# Nanobody mutants against a Rap1a immunity protein domain

The target is a Rap1a immunity protein domain-containing protein from Rhodobacterales.

Target sequence: MAVTGLAICPQVSLAEGFTGKDFSAWPVESQDSFIQTSVTMAGVVLTQLQPEKSTCIDKWYIGEGRRAERDAYIRETIIAYSNFHPSGTLLAILVEACGSLK

Starting nanobody, numbered sequentially along the chain: QVQLVESGGGLAQAGGSLRLSCAASGRILPFDIMAWFRQPPGKEREFVAAGEWLYDITYYADSVKGRFTISRDNAKNTVYLQMNSLKPEDTAVYYCAASKPSDSLSEDEFDYWGQGTQVTVSS

Computed backbone of the complex, before any changes:
């Protein structure tokens, strides 16, 4: 494997473990639980680091009855990124919705 | 499927500036890599700049570092290349490219390419 000096973001590693392919094989109930628990955990962590982002995530994910739409979007995206860790893909979605973590 | 359309190319004088745009259709996530490559007349296509916007990390070829800036407007799903202090050797067809995350910026890692926009810098 050629590793470049370009510092390509290591935050989403090509994992040998849990991937979107593994996630796609789960029952829908397990997929739903993973998504909801992961979004909740991101919000809890960000309360300590970037409270504005935590607020944005709550509005985006829960606000105005859009949870089912957000769950579907997250699920489809994790499946489409079948070689990557689902938590990394989910994080990228939250950044898409609420801005950079810097 | 992702489609990329470049715009903003044209004629410039040495020392001048141009801004290229690359509009993406389809799903591009912040950790996807967006890049600019260029093909000078009679030469092979070469890397110019790339970025990912999960952690806001950018990369530049040595020949353009300090003069070119890559940026992204997530709301418009558009990537820009601001080219300042242009030189005649910057003359090339500029291509926008995209890939899912990768640990390499070689052009064979990029799955999606635009058709290119010509930039000509006169001395």
């Amino acid at each position: 494997m050629a590793v470049t000096g370009l510092a390509i973001c290591p935050q989403v590693s090509l994992a040998e473990g849990f991937t979107g392919k593994d996630f796609s094989a789960w029952p829908v109930e397990s997929q739903d639980s993973f998504i909801q628990t992961s979004v909740t955990m991101a919000g809890v962590v960000l309360t300590q680091l970037q409270p504005e982002k935590s607020t944005c995530i709550d509005k985006w994910y829960i606000g105005e009855g859009r949870r089912a739409e957000r769950d579907a979007y997250i699920r489809e995206t994790i499946i489409a990124y079948s070689n990557f860790h689902p938590s990394g893909t989910l994080l990228a979605i939250l950044v898409e919705a609420c801005g950079s973590l810097k | 499927q992702v489609q990329l359309v470049e715009s903003g190319g044209g004629l410039a004088q040495a020392g001048g500036s141009l801004r290229l745009s690359c509009a993406a259709s389809g799903r591009i996530l912040p950790f996807d890599i967006m890049a600019w490559f260029r093909q000078p007349p009679g030469k092979e296509r070469e890397f110019v700049a790339a970025g990912e916007w999960l952690y806001d990390i950018t990369y530049y070829a040595d020949s353009v570092k300090g003069r070119f800036t890559i940026s992204r407007d997530n709301a418009k799903n558009t990537v820009y290349l601001q080219m300042n202090s242009l030189k005649p050797e910057d003359t090339a067809v500029y291509y926008c490219a995209a890939s899912k995350p990768s640990d390499s910026l070689s052009e064979d890692e990029f799955d999606y390419w635009g058709q290119g926009t010509q930039v000509t810098v006169s001395s």

Every structure and every outcome on this page is computed by a structure prediction model, and none has been tested at the bench.

## The CDR2 edge and the CDR3 tip

The first mutant is Y59R/P101N. In the starting design, Y59 in CDR2 packs against the target's L6 and I8 and hydrogen-bonds to the backbone of its A7 and I8. P101 in CDR3 rests on the target's Y81 and F84. For the nanobody in complex with the target, Y59R/P101N is predicted to be an affinity-enhancing change, and it becomes the best design so far. The binder shifts in its modelled pose. R59 keeps only I8, while N101 packs on Y81 and N83 and its side chain hydrogen-bonds to S82 and to the backbone of S82 and N83. The binder's own backbone at N101 also bonds to N83. A likely reason is that asparagine's polar side chain can hydrogen-bond to this loop, which proline's cannot.

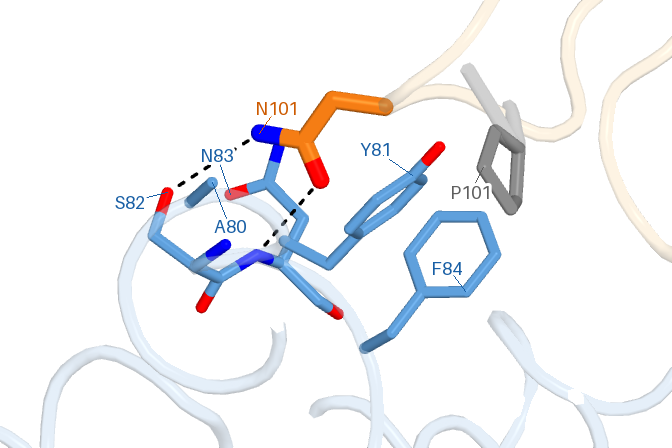
Close-up of P101N with the old side chain in gray, the new one in orange and target residues A80, Y81, S82, N83 and F84 in blue, the old binder being laid onto the new pose. The close-ups each come from a single predicted structure, whose polar contacts are dashed; the text goes by what most predictions agree on, which may be fewer bonds.

The next mutant, L29W/N101T, pairs a CDR1 position with the new asparagine. L29 packs on the target's Y81 and E96, and N101 holds the S82 and N83 contacts just described. Engineered into the best design so far, L29W/N101T is predicted to loosen binding to the target by a wide margin, so it is dropped. The model settles on no reliable placement, which leaves no new contacts to read. Size may be part of it: tryptophan is much bulkier than leucine, and threonine is shorter than asparagine and has no amide.

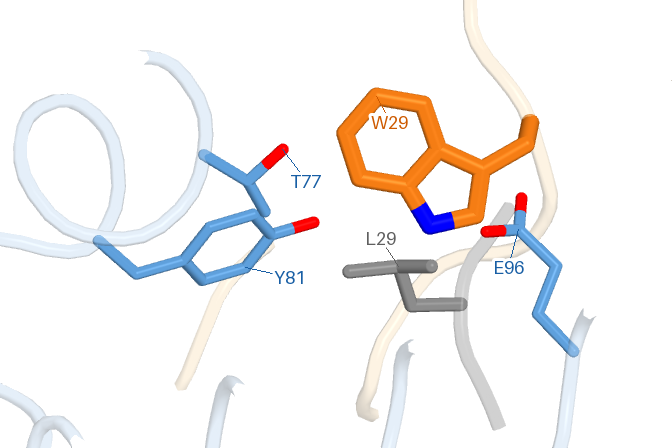
Close-up of L29W laid onto the earlier design's pose, with target residues T77, Y81 and E96.

S99A/D103M/S106D stays within CDR3. S99 has no lasting contact with the target. D103 pairs backbone to backbone with the target's I8 and packs on V12, and S106 lies close to V3, T4 and G5. Following S99A/D103M/S106D, this binder is expected to bind the target more tightly, and it is the new best design so far. A99 still touches nothing, M103 keeps the backbone pairing with I8 and now packs on F84, and D106 grazes T4, G5 and L6. The gain may come from putting a greasy side chain in place of a charged one among apolar neighbours, though the three replacements are not separated.

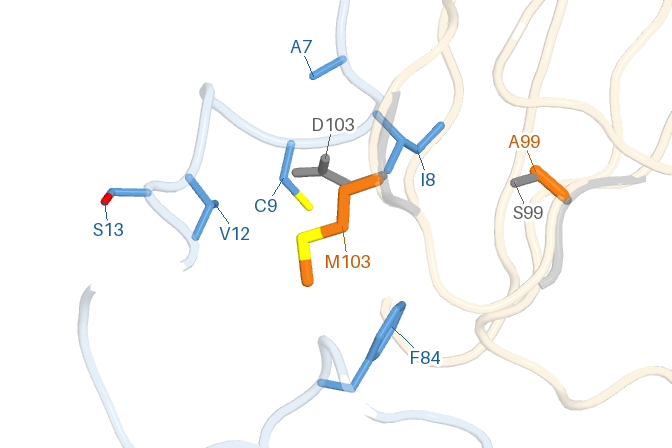
Close-up of D103M and S99A, with target residues A7, I8, C9, V12, S13 and F84.

## CDR1 against the helices

F31M/D56E changes one residue in CDR1 and one in CDR2. F31 packs on the target's Y81, F84, G88, T89 and A92, while D56 forms a salt bridge with its K102. The F31M/D56E mutant is built from the best design so far. Toward the target, it is predicted to be neither stronger nor weaker, and it is not carried forward. M31 keeps all of those neighbours except G88, but E56 has no stable partner. Methionine is also hydrophobic, which probably explains why position 31 accepts it; the lost salt bridge has no visible cost in this pairing.

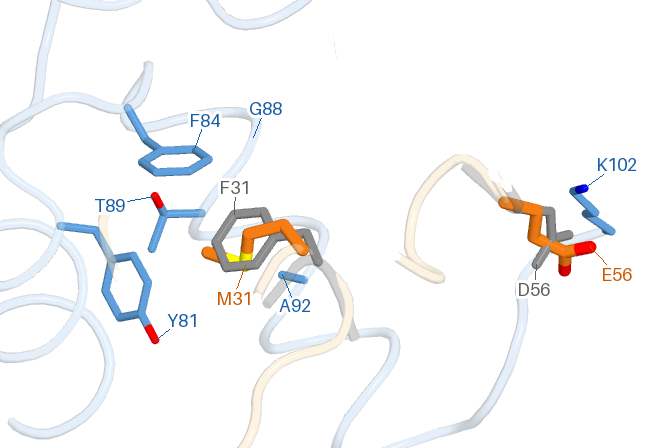
Close-up of F31M and D56E, with target residues Y81, F84, G88, T89, A92 and K102.

P30V/G51Y/D106S touches three loops. P30 packs on the target's A92 and V95, G51 brushes I8, and D106 sits near T4, G5 and L6. What P30V/G51Y/D106S does to binding is, by prediction, weaken it severely, and the best design so far stands. The mutant has no dependable modelled pose. The largest change in size is glycine to tyrosine at position 51, which may crowd the space beside I8, but the other two replacements could contribute.

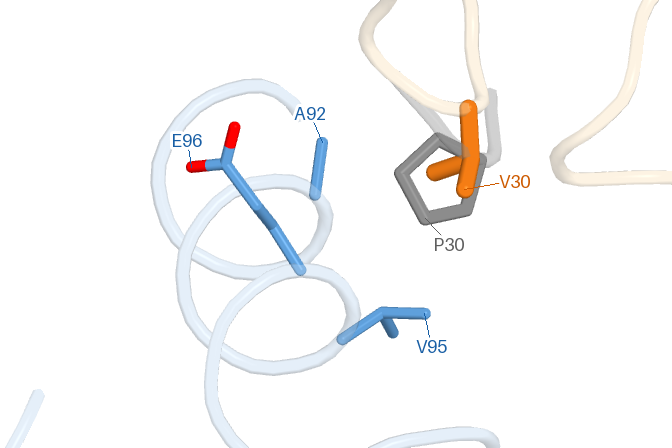
Close-up of P30V, with target residues A92, V95 and E96.

P30S/F31L returns to the two neighbouring CDR1 positions. P30 still packs on the target's A92 and V95, and F31 still covers Y81, F84, G88, T89 and A92. For the nanobody in complex with the target, P30S/F31L is predicted to be an affinity-enhancing change, and it is carried forward as the best design so far. S30 only grazes A92 and V95, and L31 keeps every neighbour but G88. Elsewhere, the backbone of the binder's W53 gains a hydrogen bond to K102, while L54 loses V95. These contacts do not clearly explain the improvement.

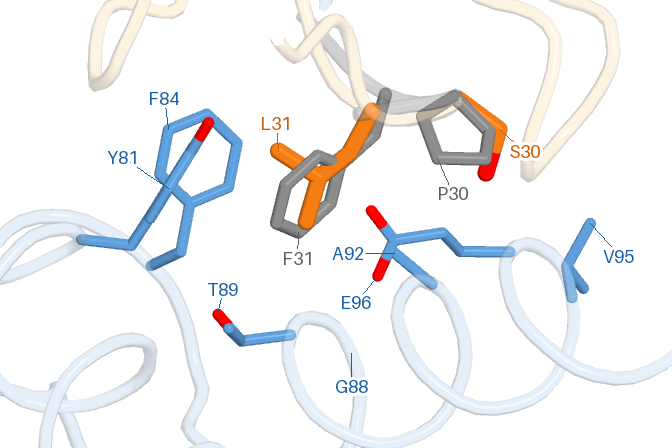
Close-up of F31L and P30S, with target residues Y81, F84, G88, T89, A92, V95 and E96.

S30A/L31D alters the same pair again. S30 lies lightly against the target's A92 and V95, and L31 packs on Y81, F84, T89 and A92. Engineered into the best design so far, S30A/L31D is predicted to loosen binding to the target greatly, and it is set aside. No trustworthy pose emerges. The probable problem is aspartate, whose negative charge suits a largely hydrophobic patch poorly.

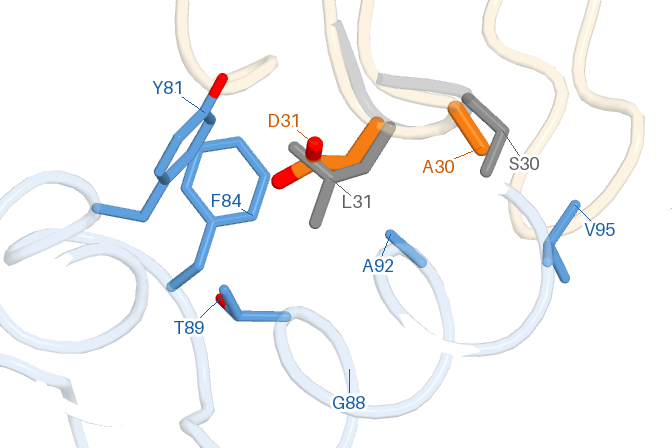
Close-up of L31D and S30A laid onto the earlier design's pose, with target residues Y81, F84, G88, T89, A92 and V95.

L29H/L31F/D106Y replaces two CDR1 leucines and one CDR3 residue. L29 packs on the target's Y81, A92 and E96, L31 on Y81, F84, T89 and A92, and D106 skims G5 and L6. Following L29H/L31F/D106Y, this binder is expected to bind the target far less tightly, so the earlier design is kept. H29 packs on Y73 and hydrogen-bonds to E96, F31 retains only Y81 and A92, and Y106 packs on V3. S30 gains hydrogen bonds to E96, but R27 loses T77 and W53 loses its bond to K102. Polar histidine may be a poor substitute for leucine's greasy packing, since phenylalanine at 31 was acceptable in earlier designs.

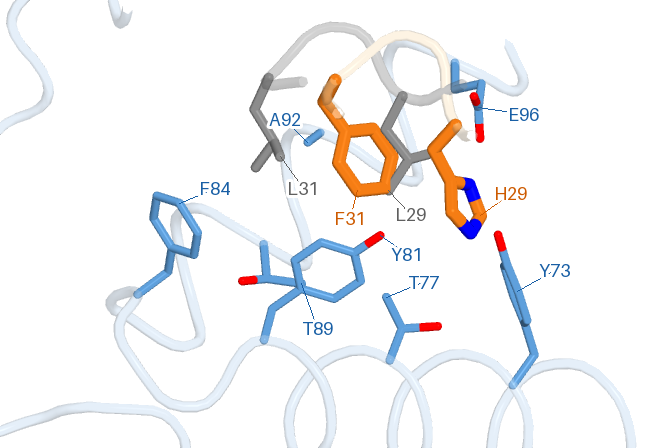
Close-up of L31F and L29H, with target residues Y73, T77, Y81, F84, T89, A92 and E96.

## CDR2 and its neighbours

E52R/L54R/S102A centres on CDR2. E52 packs on the target's I8. L54 packs on G88, L91 and A92, and its backbone hydrogen-bonds to K102. S102, in CDR3, makes slight contact with F84. The E52R/L54R/S102A mutant is built from the best design so far. Toward the target, it is predicted to be much the weaker binder, and it is rejected. Its placement is too uncertain to interpret. One likely cause is arginine at 54, which brings a positive charge to a surface that leucine covers with hydrophobic contact.

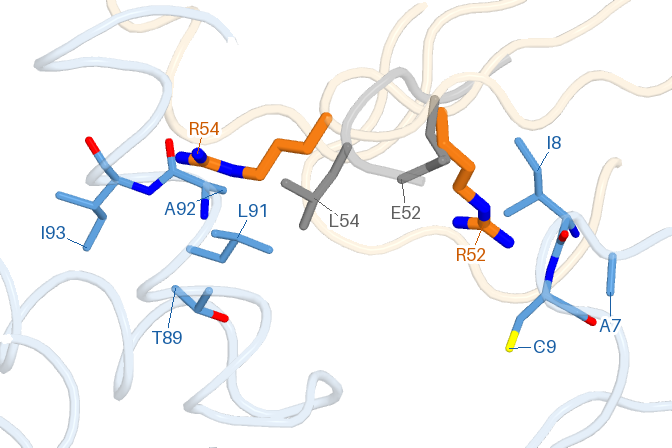
Close-up of L54R and E52R laid onto the earlier design's pose, with target residues A7, I8, C9, T89, L91, A92 and I93.

L54F/L105I makes two hydrophobic-for-hydrophobic replacements. L54 has the contacts given above, and L105 in CDR3 pairs backbone to backbone with the target's L6 while packing on L6, A7 and I8. What L54F/L105I does to binding is, by prediction, weaken it, though not drastically, and the best design so far is unchanged. F54 keeps L91 and A92 but loses G88 and the bond to K102. I105 keeps the backbone pairing and loses A7. L31 also lets go of Y81 and T89, and the binder's F47 loses L6. The bulkier aromatic ring at 54 may fit less well than leucine.

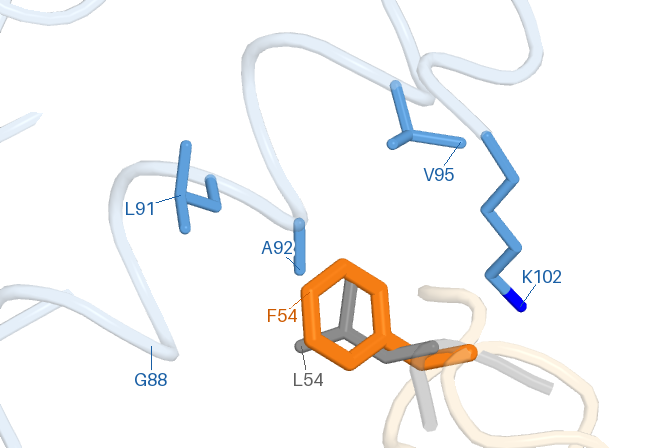
Close-up of L54F, with target residues G88, L91, A92, V95 and K102.

L29Q/L31F goes back to the CDR1 leucines. L29 packs on the target's Y81, A92 and E96, and L31 on Y81, F84, T89 and A92. For the nanobody in complex with the target, L29Q/L31F is predicted to be a strongly affinity-reducing change, and it is not kept. The model gives no pose worth reading. Glutamine's polar side chain is a likely weakness where leucine packs.

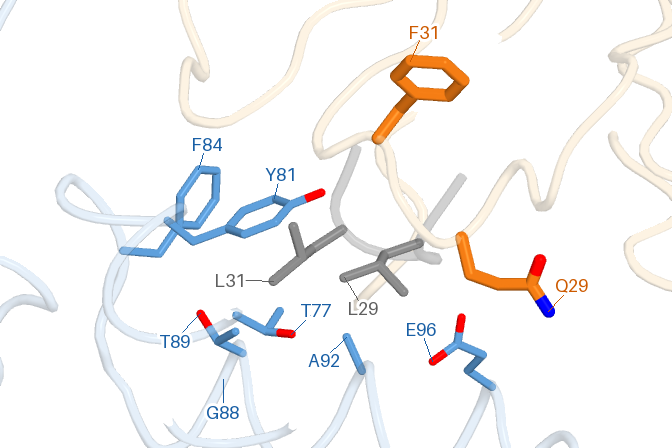
Close-up of L29Q and L31F laid onto the earlier design's pose, with target residues T77, Y81, F84, G88, T89, A92 and E96.

D32V/I57T/S104D spans all three loops. D32 packs on the target's Y81 and hydrogen-bonds to it, I57 packs on I8, and S104 passes close to L6 and A7. Engineered into the best design so far, D32V/I57T/S104D is predicted to loosen binding to the target sharply, and the mutant is discarded. Its pose is unresolved. Valine's side chain cannot hydrogen-bond to Y81 as aspartate does, which may account for part of the loss.

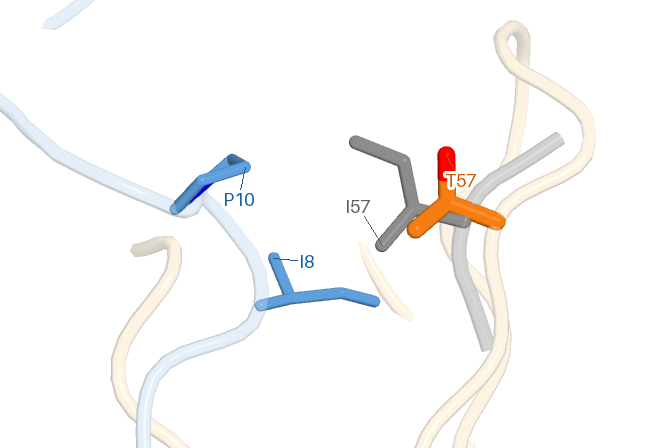
Close-up of I57T laid onto the earlier design's pose, with target residues I8 and P10.

L54S/I57L changes two CDR2 positions. L54 packs on the target's G88, L91 and A92 with its backbone bonded to K102, and I57 packs on I8. Following L54S/I57L, this binder is expected to bind the target much less tightly, so the best design so far remains in place. The pose moves, and neither S54 nor L57 holds a steady contact. The binder's L31, I33 and F47 lose Y81, I8 and L6 respectively. Serine is small and polar, so it probably cannot replace leucine's hydrophobic cover.

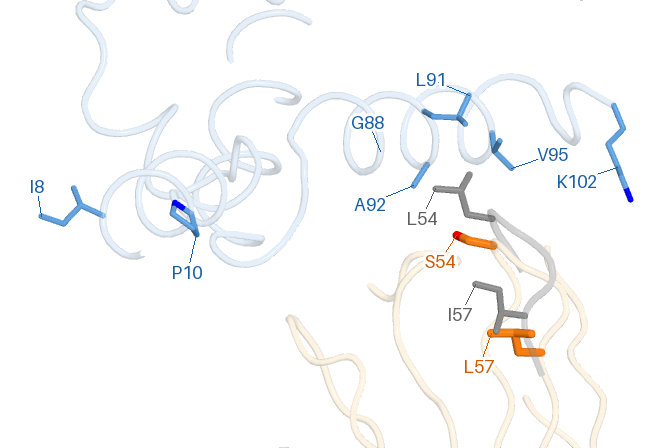
Close-up of L54S and I57L, with target residues I8, P10, G88, L91, A92, V95 and K102.

L31P/L54P puts proline at two packing positions. L31 covers the target's Y81, F84, T89 and A92, and L54 covers G88, L91 and A92. The L31P/L54P mutant is built from the best design so far. Toward the target, it is predicted to be by far the weaker binder, and it goes no further. The modelled complex is not reliable enough to show contacts. Proline is smaller than leucine and more rigid, which may harm both packing and loop shape.

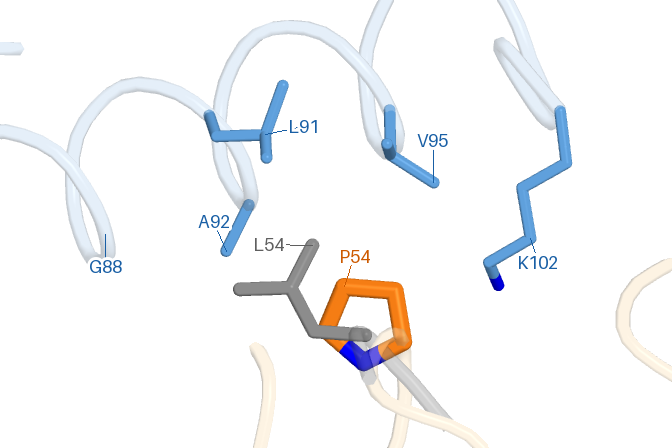
Close-up of L54P laid onto the earlier design's pose, with target residues G88, L91, A92, V95 and K102.

## Charges and hydrogen bonds across the loops

L31R/I57L/N101D edits each loop once. L31 and I57 have the hydrophobic contacts already described. N101 packs on the target's Y81, N83 and F84, and its side chain bonds to S82 and to the backbone of A80, S82 and N83, while its own backbone bonds to N83. What L31R/I57L/N101D does to binding is, by prediction, weaken it heavily, and it is abandoned. R31 finds a salt bridge with E76 and a hydrogen bond to T77, and L57 packs on C9. D101, however, merely grazes A80, and R27 loses T77 and its salt bridge with E96. The new salt bridge apparently does not make up for the lost hydrogen bonds.

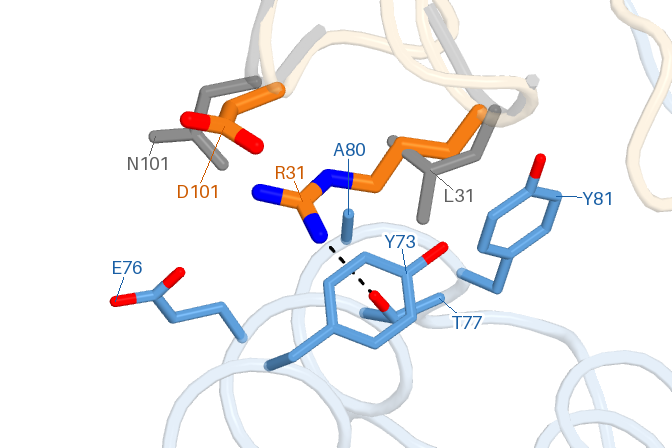
Close-up of L31R and N101D with the old binder laid onto the new pose, and target residues Y73, E76, T77, A80 and Y81.

R27S/I57V/N101H also reaches all three loops. R27 packs on the target's Y73 and T77, hydrogen-bonds to both and forms a salt bridge with E96. I57 packs on I8, and N101 holds its hydrogen bonds along A80 to N83. For the nanobody in complex with the target, R27S/I57V/N101H is predicted to be a markedly affinity-reducing change, and the best design so far is retained. No contacts can be assigned with confidence. Uncharged serine cannot form the salt bridge with E96, a probable part of the loss.

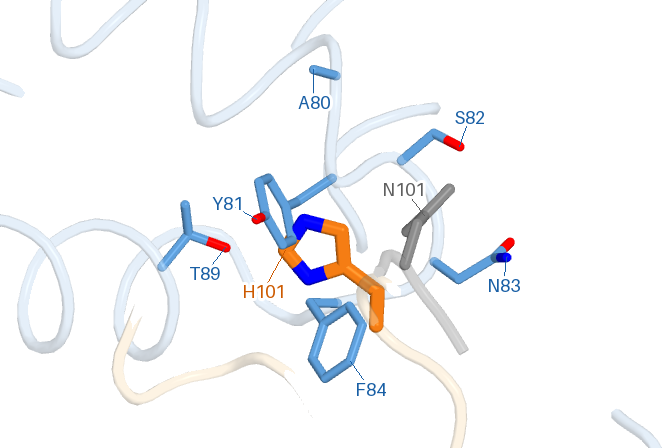
Close-up of N101H laid onto the earlier design's pose, with target residues A80, Y81, S82, N83, F84 and T89.

R59Y/M103G restores the starting tyrosine at 59 and removes the side chain at 103. R59 hydrogen-bonds to the backbone of the target's A7. M103 pairs backbone to backbone with I8 and packs on C9 and F84. Engineered into the best design so far, R59Y/M103G is predicted to loosen binding to the target profoundly, and it is passed over. The pose shifts: Y59 skims P10 and V12, and G103 lies near Q11, V12 and L14. The binder's I33 and I57 lose I8, and F47 loses L6. Glycine has no side chain to pack, which may help explain the slip.

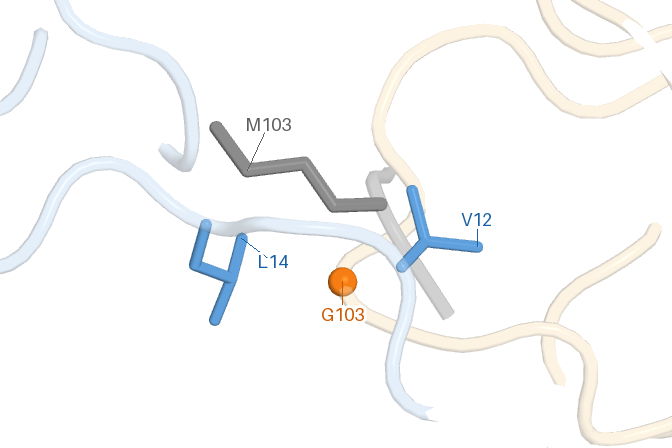
Close-up of M103G with the old binder laid onto the new pose, and target residues V12 and L14.

D56G/N101F/L105V combines one CDR2 and two CDR3 positions. D56 forms a salt bridge with the target's K102, N101 bonds along A80 to N83, and L105 pairs with L6 and packs on L6, A7 and I8. Following D56G/N101F/L105V, this binder is expected to bind the target far less tightly, and it is not adopted. The model cannot place it dependably. Phenylalanine's side chain cannot form asparagine's hydrogen bonds, a plausible contributor.

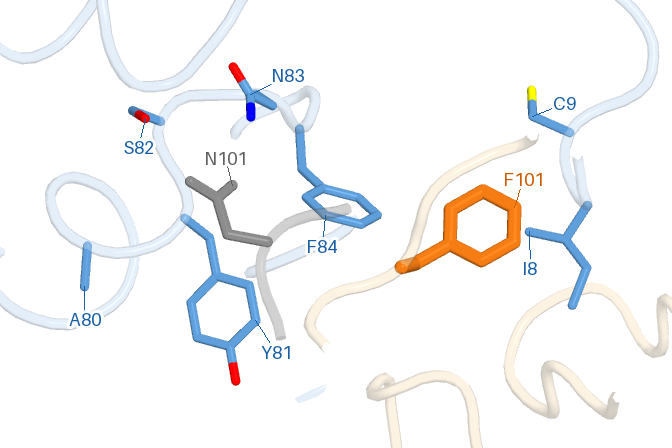
Close-up of N101F laid onto the earlier design's pose, with target residues I8, C9, A80, Y81, S82, N83 and F84.

## The final complex

The overall best is the design that carries P30S/F31L on top of Y59R/P101N and S99A/D103M/S106D. It is predicted to bind far better than the starting nanobody, with a confidently modelled interface.

Final design: QVQLVESGGGLAQAGGSLRLSCAASGRILSLDIMAWFRQPPGKEREFVAAGEWLYDITRYADSVKGRFTISRDNAKNTVYLQMNSLKPEDTAVYYCAAAKNSMSLDEDEFDYWGQGTQVTVSS

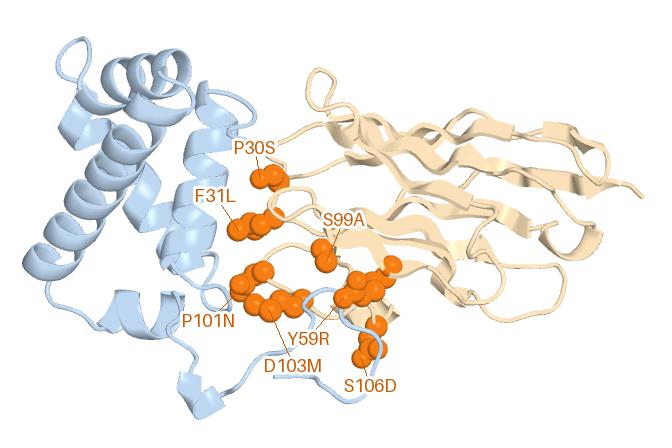
The whole final complex, with the target in pale blue, the binder in pale orange and the side chains that differ from the start as orange spheres.

## What this target wants from a binder

Every mutant here combines at least two replacements, so these lessons are what the predictions favor, not isolated effects.

The predictions favor a hydrophobic CDR1 and CDR2 surface against the target's Y81, F84, G88, L91 and A92. Leucine serves well at 29 and 54; every mutant replacing either is predicted to be weaker. Position 31 accepts leucine, phenylalanine or methionine, while aspartate, arginine and proline appear only in much weaker mutants. Isoleucine at 57 and leucine at 105 cover the L6 to I8 stretch, and even close hydrophobic substitutes there occur only in weaker mutants.

Polar groups matter at particular spots. Arginine at 27 suits E96, aspartate at 32 suits Y81, and asparagine at 101 suits the A80 to N83 loop. Threonine, aspartate, histidine and phenylalanine at 101 all coincide with large predicted losses. At 103, methionine looks better than glycine, and at 59 arginine appears in the stronger designs. The salt bridge from D56 to K102 seems less critical, since glutamate loses it without a clear predicted penalty.

What to avoid, then, is charge or proline in the hydrophobic patch, and loss of the asparagine at 101.